Client: The target is the EthD domain-containing protein from Aspergillus mulundensis: MVVTLLIIMHRKPSLSPAEFRQEYEAHIELIKHLTGELFPLSHRRTYIARTSSAPTPAAPVPVPVPVPSAPASTPTPTTSKSPTSPHPTTSTSPTTTETAPEPPACISLHPPSTASSLFGFDVISEATFGDDGEYERFIARMGEPAVRAQVAANITRFAEAAAVSLGVVGDVIETRRECDWGWDVGG

The starting minibinder is: MRTEIQLSENETAIIEYDKDSEILTVRFELDGNSAEFQYFLDSKYKHNMGFPIDFSRDLFLAELENQ

Here is the predicted structure of the unmutated complex.
Amino acid sequence: MVVTLLIIMHRKPSLSPAEFRQEYEAHIELIKHLTGELFPLSHRRTYIARTSSAPTPAAPVPVPVPVPSAPASTPTPTTSKSPTSPHPTTSTSPTTTETAPEPPACISLHPPSTASSLFGFDVISEATFGDDGEYERFIARMGEPAVRAQVAANITRFAEAAAVSLGVVGDVIETRRECDWGWDVGG
Amino acid sequence: MRTEIQLSENETAIIEYDKDSEILTVRFELDGNSAEFQYFLDSKYKHNMGFPIDFSRDLFLAELENQ
């Protein structure tokens, strides 16, 4: 039974999408070199299309995010009065940052604080093995300390390490549109 | 299942595996730094959780070196 491993990665903010892709493609060659015949039957990378006009932070990592500032569970409405904040005369820079009108927002089903992070990854990869034994031998090779250290060190050069995700794929089910012109040809 | 391990004088790891969701969570703390890693690990491969744990630690330490 085929085993498929999913890998999700985010680029470091210092890299462009193209630089990230170049580094990750080289990383796959490193894995291939380190694992030899144990390399997966296939390793497929799907890169999220980026227009590159936005300096997208690769990950909103950040945070040890219990930022719902109400960890005290008091969503206390800030008394929204800021009485005496010193009003800087904006002498240094009149920051009339009139935010450009953004395109009509997509409706988000998630709180705003989480919506953008759902699609923040830059690549999803599928590594496929012929059976459990091939998968197990690959994992064993990848777990050898010298191999593991080289792989980890290389990843941290181009990806956000805490945003690497791994998972084994369950069922893959696909529906395709039928091709109408082929229905009566019998072909 | 949750296990806390003292890896060294100032480094700890907290490892959790939730059988229902099949999510392995590994947290490391070292000298005021911390990171958390999550993996989907089918229970069939639970005996292999040593790899993601060790790999995560190498990632964590490598990131600290880059700071």

Consultant: All structures and binding outcomes here are computed predictions, not measurements.

Client: Is binding impaired by N48Y?

Consultant: Yes, predicted binding is badly impaired. The binder's loop residue Asn48 hydrogen-bonds to the target's Glu136. With tyrosine there, no reliable placement of the binder emerges, so the ring may not fit where the small amide does.

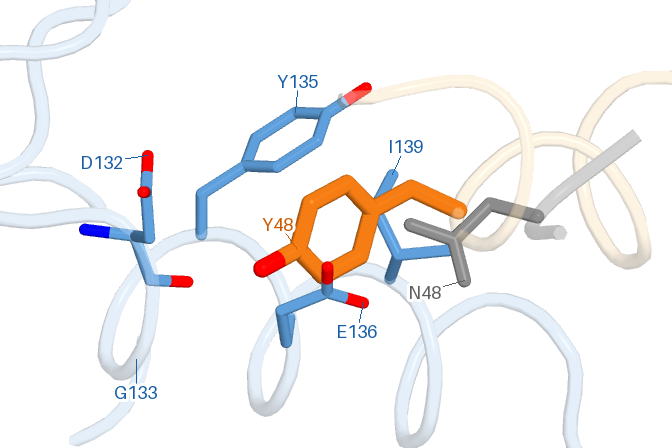
N48Y laid onto the earlier pose near target Tyr135, Glu136 and Ile139, with the old side chain gray, the new one orange and target residues blue. Only one of the repeated predictions is pictured each time, with dashes for its possible hydrogen bonds; the text counts only contacts that most of the models share.

Client: Does N48E tend to improve or spoil binding?

Consultant: It tends to spoil it, in the prediction. The hydrogen bond gives way to a negative charge beside target Glu136, and the binder's His47 loses its own bond to that residue. Repulsion probably unsettles the loop.

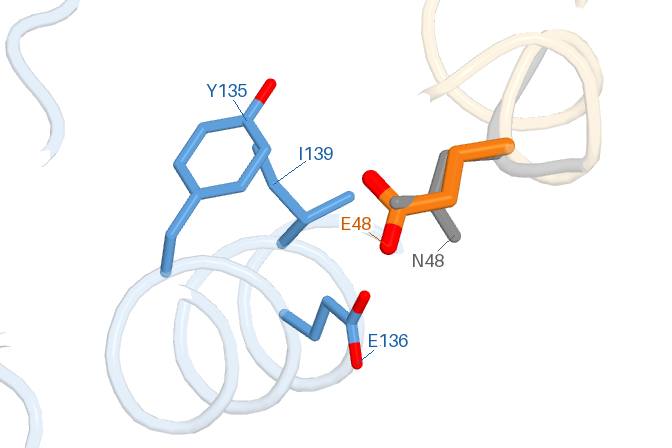
N48E with target Tyr135, Glu136 and Ile139.

Client: Should F55Y go into affinity maturation?

Consultant: No, it is expected to undermine binding severely. Phe55, on the binder's helix, rests against target Arg148, Val151, Ala152 and Ile155. Tyrosine loses Ile155, as does the binder's Leu59, and the binder's Asn66 stops hydrogen-bonding to target Thr156. A new contact from binder Asn48 to target Ile139 doesn't compensate. This largely nonpolar patch seems to have no room for a hydroxyl.

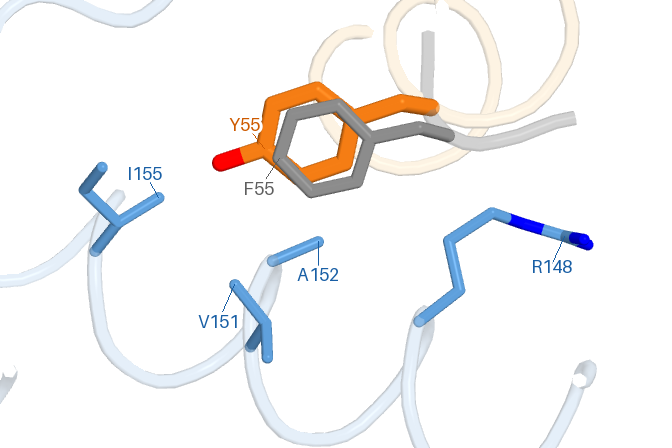
F55Y with target Arg148, Val151, Ala152 and Ile155.

Client: Does D58Y improve complementarity at the interface?

Consultant: No, modelled binding worsens sharply. The binder's helical Asp58 lies against target Arg148 and forms a salt bridge with it. Tyrosine lacks that charge, and the complex can't be modelled with confidence.

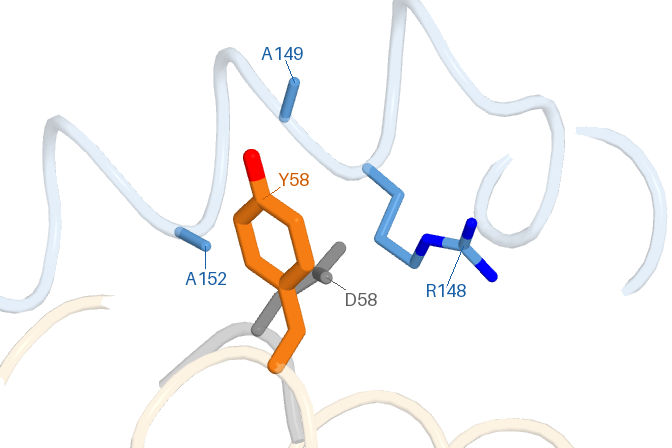
D58Y with target Arg148, Ala149 and Ala152.

Client: Is binding impaired by D58V?

Consultant: Yes, heavily, by the prediction. Again no dependable arrangement appears. Since a small neutral residue fares as poorly as a large one, the missing salt bridge is a likelier cause than bulk.

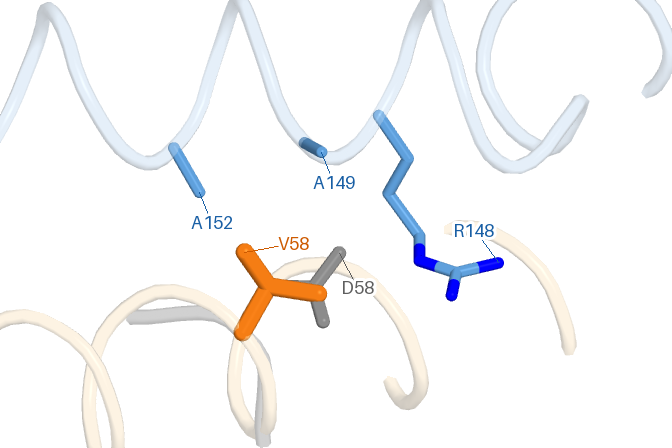
D58V laid onto the earlier pose, with target Arg148, Ala149 and Ala152.

Client: Is F51L likely to improve or spoil binding?

Consultant: It is predicted to spoil it badly. The binder's helical Phe51 spans target Ile139, Met142 and Gly143, while leucine reaches only Ile139. The binder shifts, losing the bond from its Asn48 to target Glu136 and the salt bridge from its Asp54 to target Arg148. Hydrophobicity alone seems insufficient without the ring's reach.

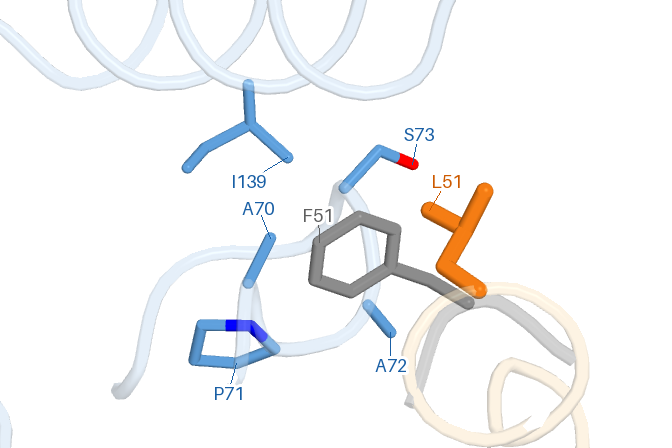
F51L with target Ile139 and Ala70 to Ser73, the old binder laid onto the new pose.

Client: Should A35M go into affinity maturation?

Consultant: Yes, it boosts predicted binding, and this variant becomes the incumbent. Ala35, on a binder strand, has no lasting contact with the target. Methionine reaches target Ala162 as the binder repositions, probably burying more nonpolar surface.

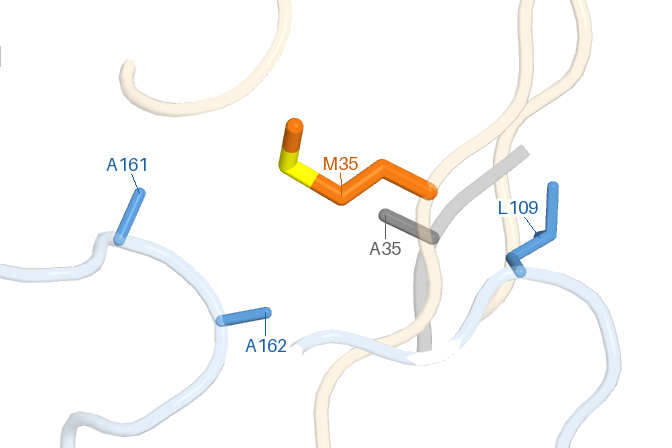
A35M with target Leu109, Ala161 and Ala162.

Client: With Met35 in place, does N48H improve complementarity?

Consultant: No, computed binding worsens. Histidine touches target Glu136 without keeping asparagine's hydrogen bond. The binder moves, its His47 loses the bond to Glu136, and its Glu63 nears the like-charged target Glu160. Asparagine's particular geometry seems to matter.

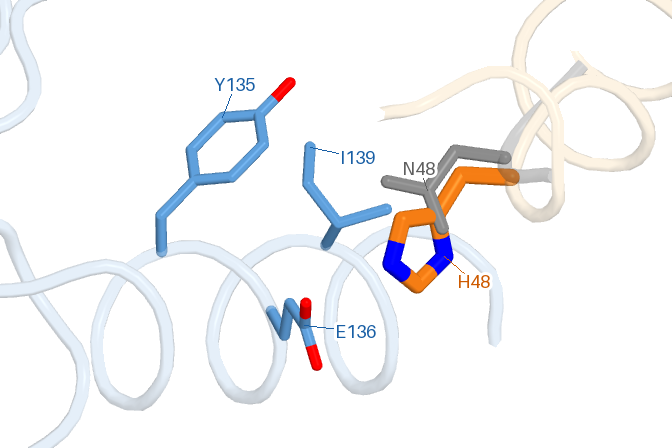
N48H with target Tyr135, Glu136 and Ile139.

Client: Is binding impaired by N66D?

Consultant: Yes, it is predicted to weaken. Asn66, at the end of the binder's helix, hydrogen-bonds to target Thr156, whereas aspartate only grazes Thr156 and Lys12. Binder Glu63 again approaches target Glu160. Losing the amide's hydrogen-bond donor may explain the decline.

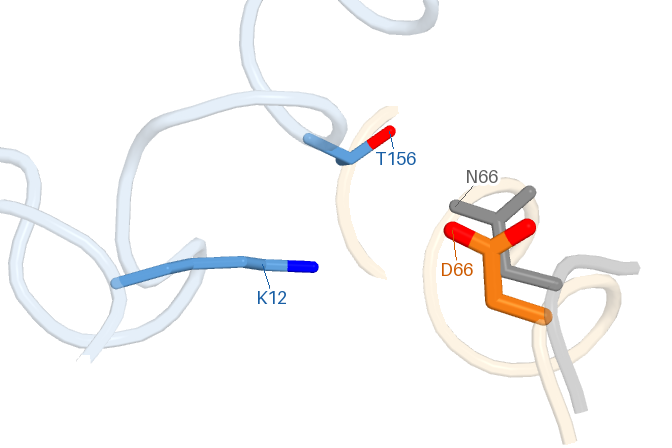
N66D with target Lys12 and Thr156.

Client: Does K44H tend to help or hurt binding?

Consultant: It tends to hurt modelled binding. The binder's loop residue Lys44 forms a salt bridge with target Asp132, and the shorter, mostly neutral histidine leans on target Val168 instead. As the binder shifts, its Tyr45 lets go of target Asp132 and Tyr135, and its Phe40 loses a backbone hydrogen bond to target Leu166. The charge pair probably anchors this region.

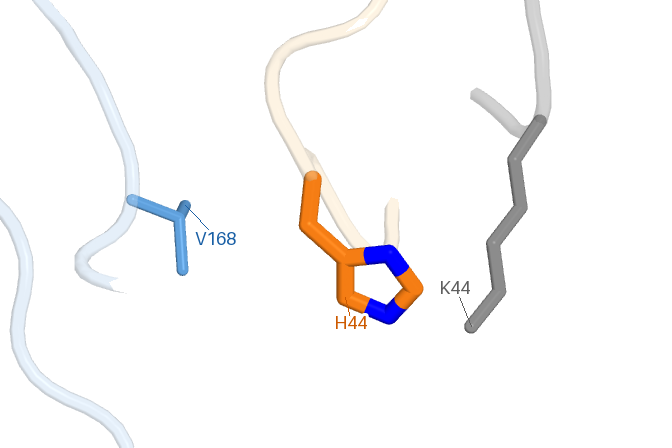
K44H with target Val168, the old binder laid onto the new pose.

Client: Should F55W go into affinity maturation?

Consultant: No, predicted binding falls steeply. Tryptophan keeps phenylalanine's partners, but the binder is displaced. Its Phe40, Leu59 and Asn66 lose their links to target Leu166, Ile155 and Thr156, respectively. As with tyrosine, a larger side chain seems to pry neighboring contacts apart.

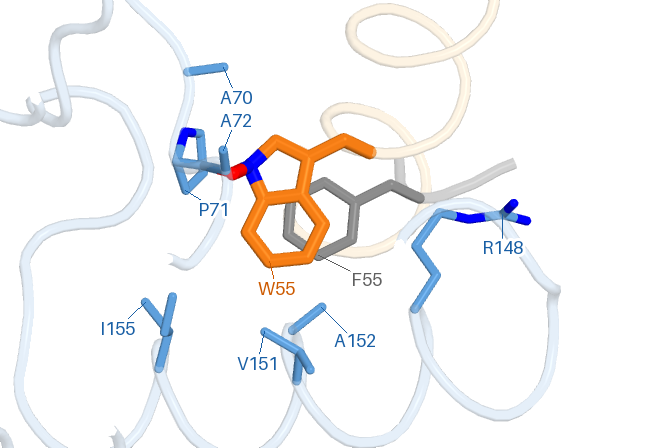
F55W with target Arg148, Val151, Ala152, Ile155 and Ala70 to Ala72.

Client: Does F40R improve complementarity?

Consultant: No, predicted binding is about unchanged, so the incumbent stays. Arginine on this binder strand gives up phenylalanine's contact with target Gly167 but keeps the backbone hydrogen bond to target Leu166. The binder shifts, and its Asn48 meets target Ile139. The backbone appears to matter more here than the side chain.

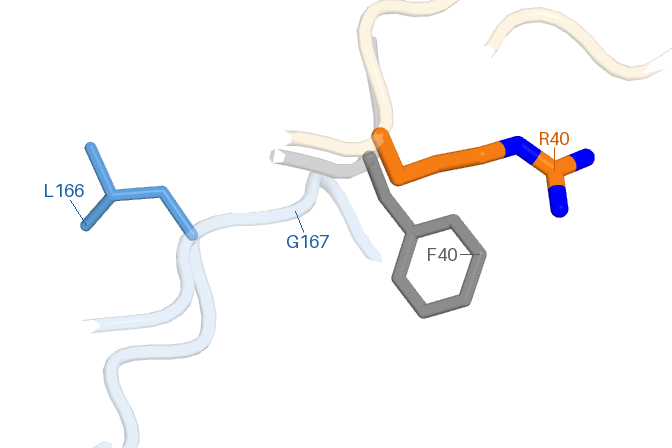
F40R with target Leu166 and Gly167.

Client: Is binding impaired by H47N?

Consultant: Yes, according to the prediction. The binder's His47 both rests on and hydrogen-bonds to target Glu136, while asparagine holds no persistent contact. The binder moves, its Asn48 also releases Glu136, and its Glu63 nears target Glu160. The two loop residues seem to support each other.

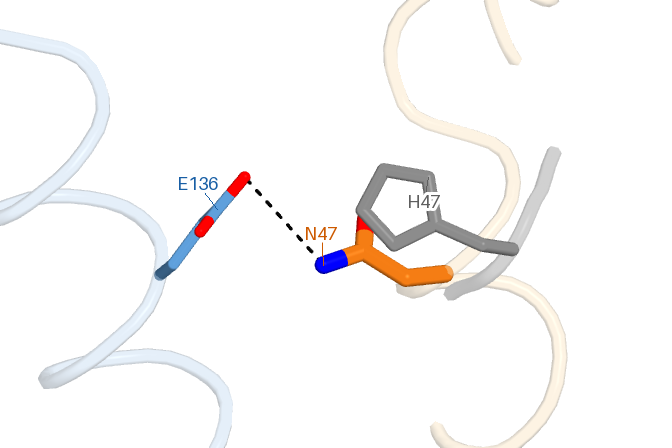
H47N with target Glu136.

Client: Would H47R improve or spoil binding?

Consultant: It is expected to spoil it. Despite its opposite charge, arginine never settles on target Glu136. The binder shifts, its Asn48 loses Glu136, and its Asp54 loses the salt bridge to target Arg148. Histidine's shape probably counts for more than charge.

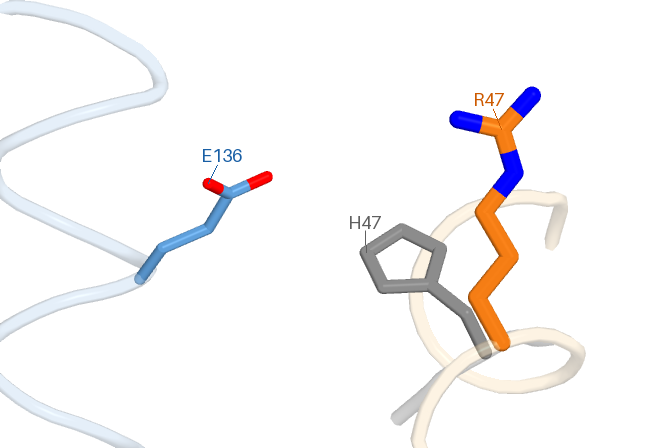
H47R with target Glu136.

Client: Should P52Y go into affinity maturation?

Consultant: Yes, it strengthens predicted binding and joins Met35 in the incumbent. Pro52, in the binder's helix, doesn't consistently touch the target, but tyrosine lies against target Leu166. In the adjusted pose, binder Phe55 also reaches Leu166 and binder Asn66 gains a hydrogen bond to the backbone of target Thr156, though binder Leu59 leaves target Ala161. The ring plausibly fills unused space.

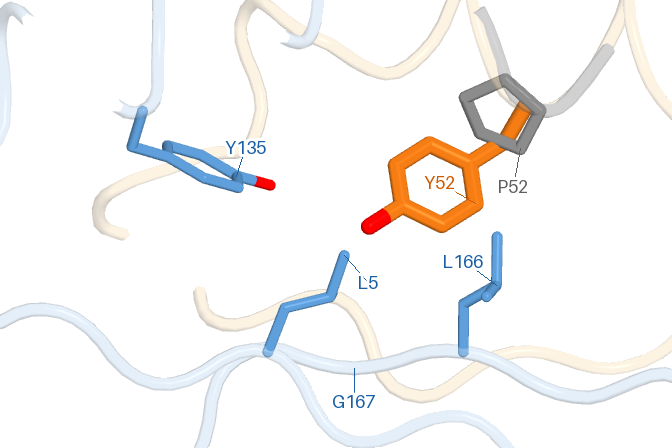
P52Y with target Leu5, Tyr135, Leu166 and Gly167.

Client: Which design is best overall?

Consultant: A35M/P52Y, with a confidently modelled interface and far better predicted binding than the start: MRTEIQLSENETAIIEYDKDSEILTVRFELDGNSMEFQYFLDSKYKHNMGFYIDFSRDLFLAELENQ

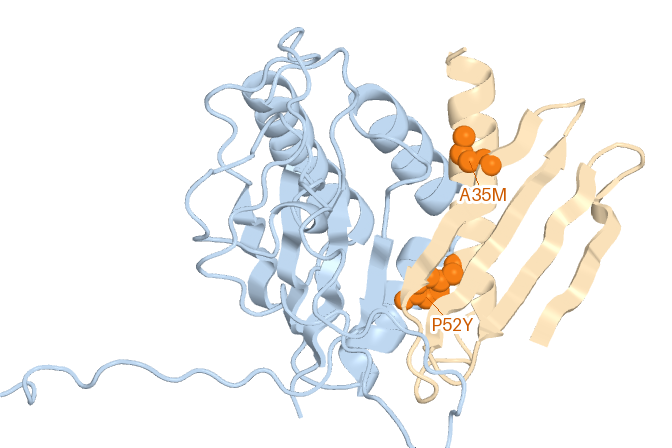
The final complex, target pale blue and binder pale orange, with the side chains changed by A35M/P52Y as orange spheres.

Client: What does this target want from a binder?

Consultant: The predictions favor a nonpolar core with precise polar anchors. On the binder, that means Phe51 against target Ile139 and Met142, and Phe55 against target Ala152 and Ile155. Larger side chains suit previously idle positions: Met35 reaches target Ala162, and Tyr52 reaches target Leu166.

They also favor binder Lys44 opposite target Asp132, His47 and Asn48 at target Glu136, Asp58 at target Arg148, and Asn66 at target Thr156. Binder position 40 tolerates arginine, with its backbone still paired to the target's strand.

They argue against shrinking Phe51, enlarging Phe55, removing the charge at 44 or 58, placing an acid beside target Glu136, or swapping the hydrogen-bonding residues even for similar ones.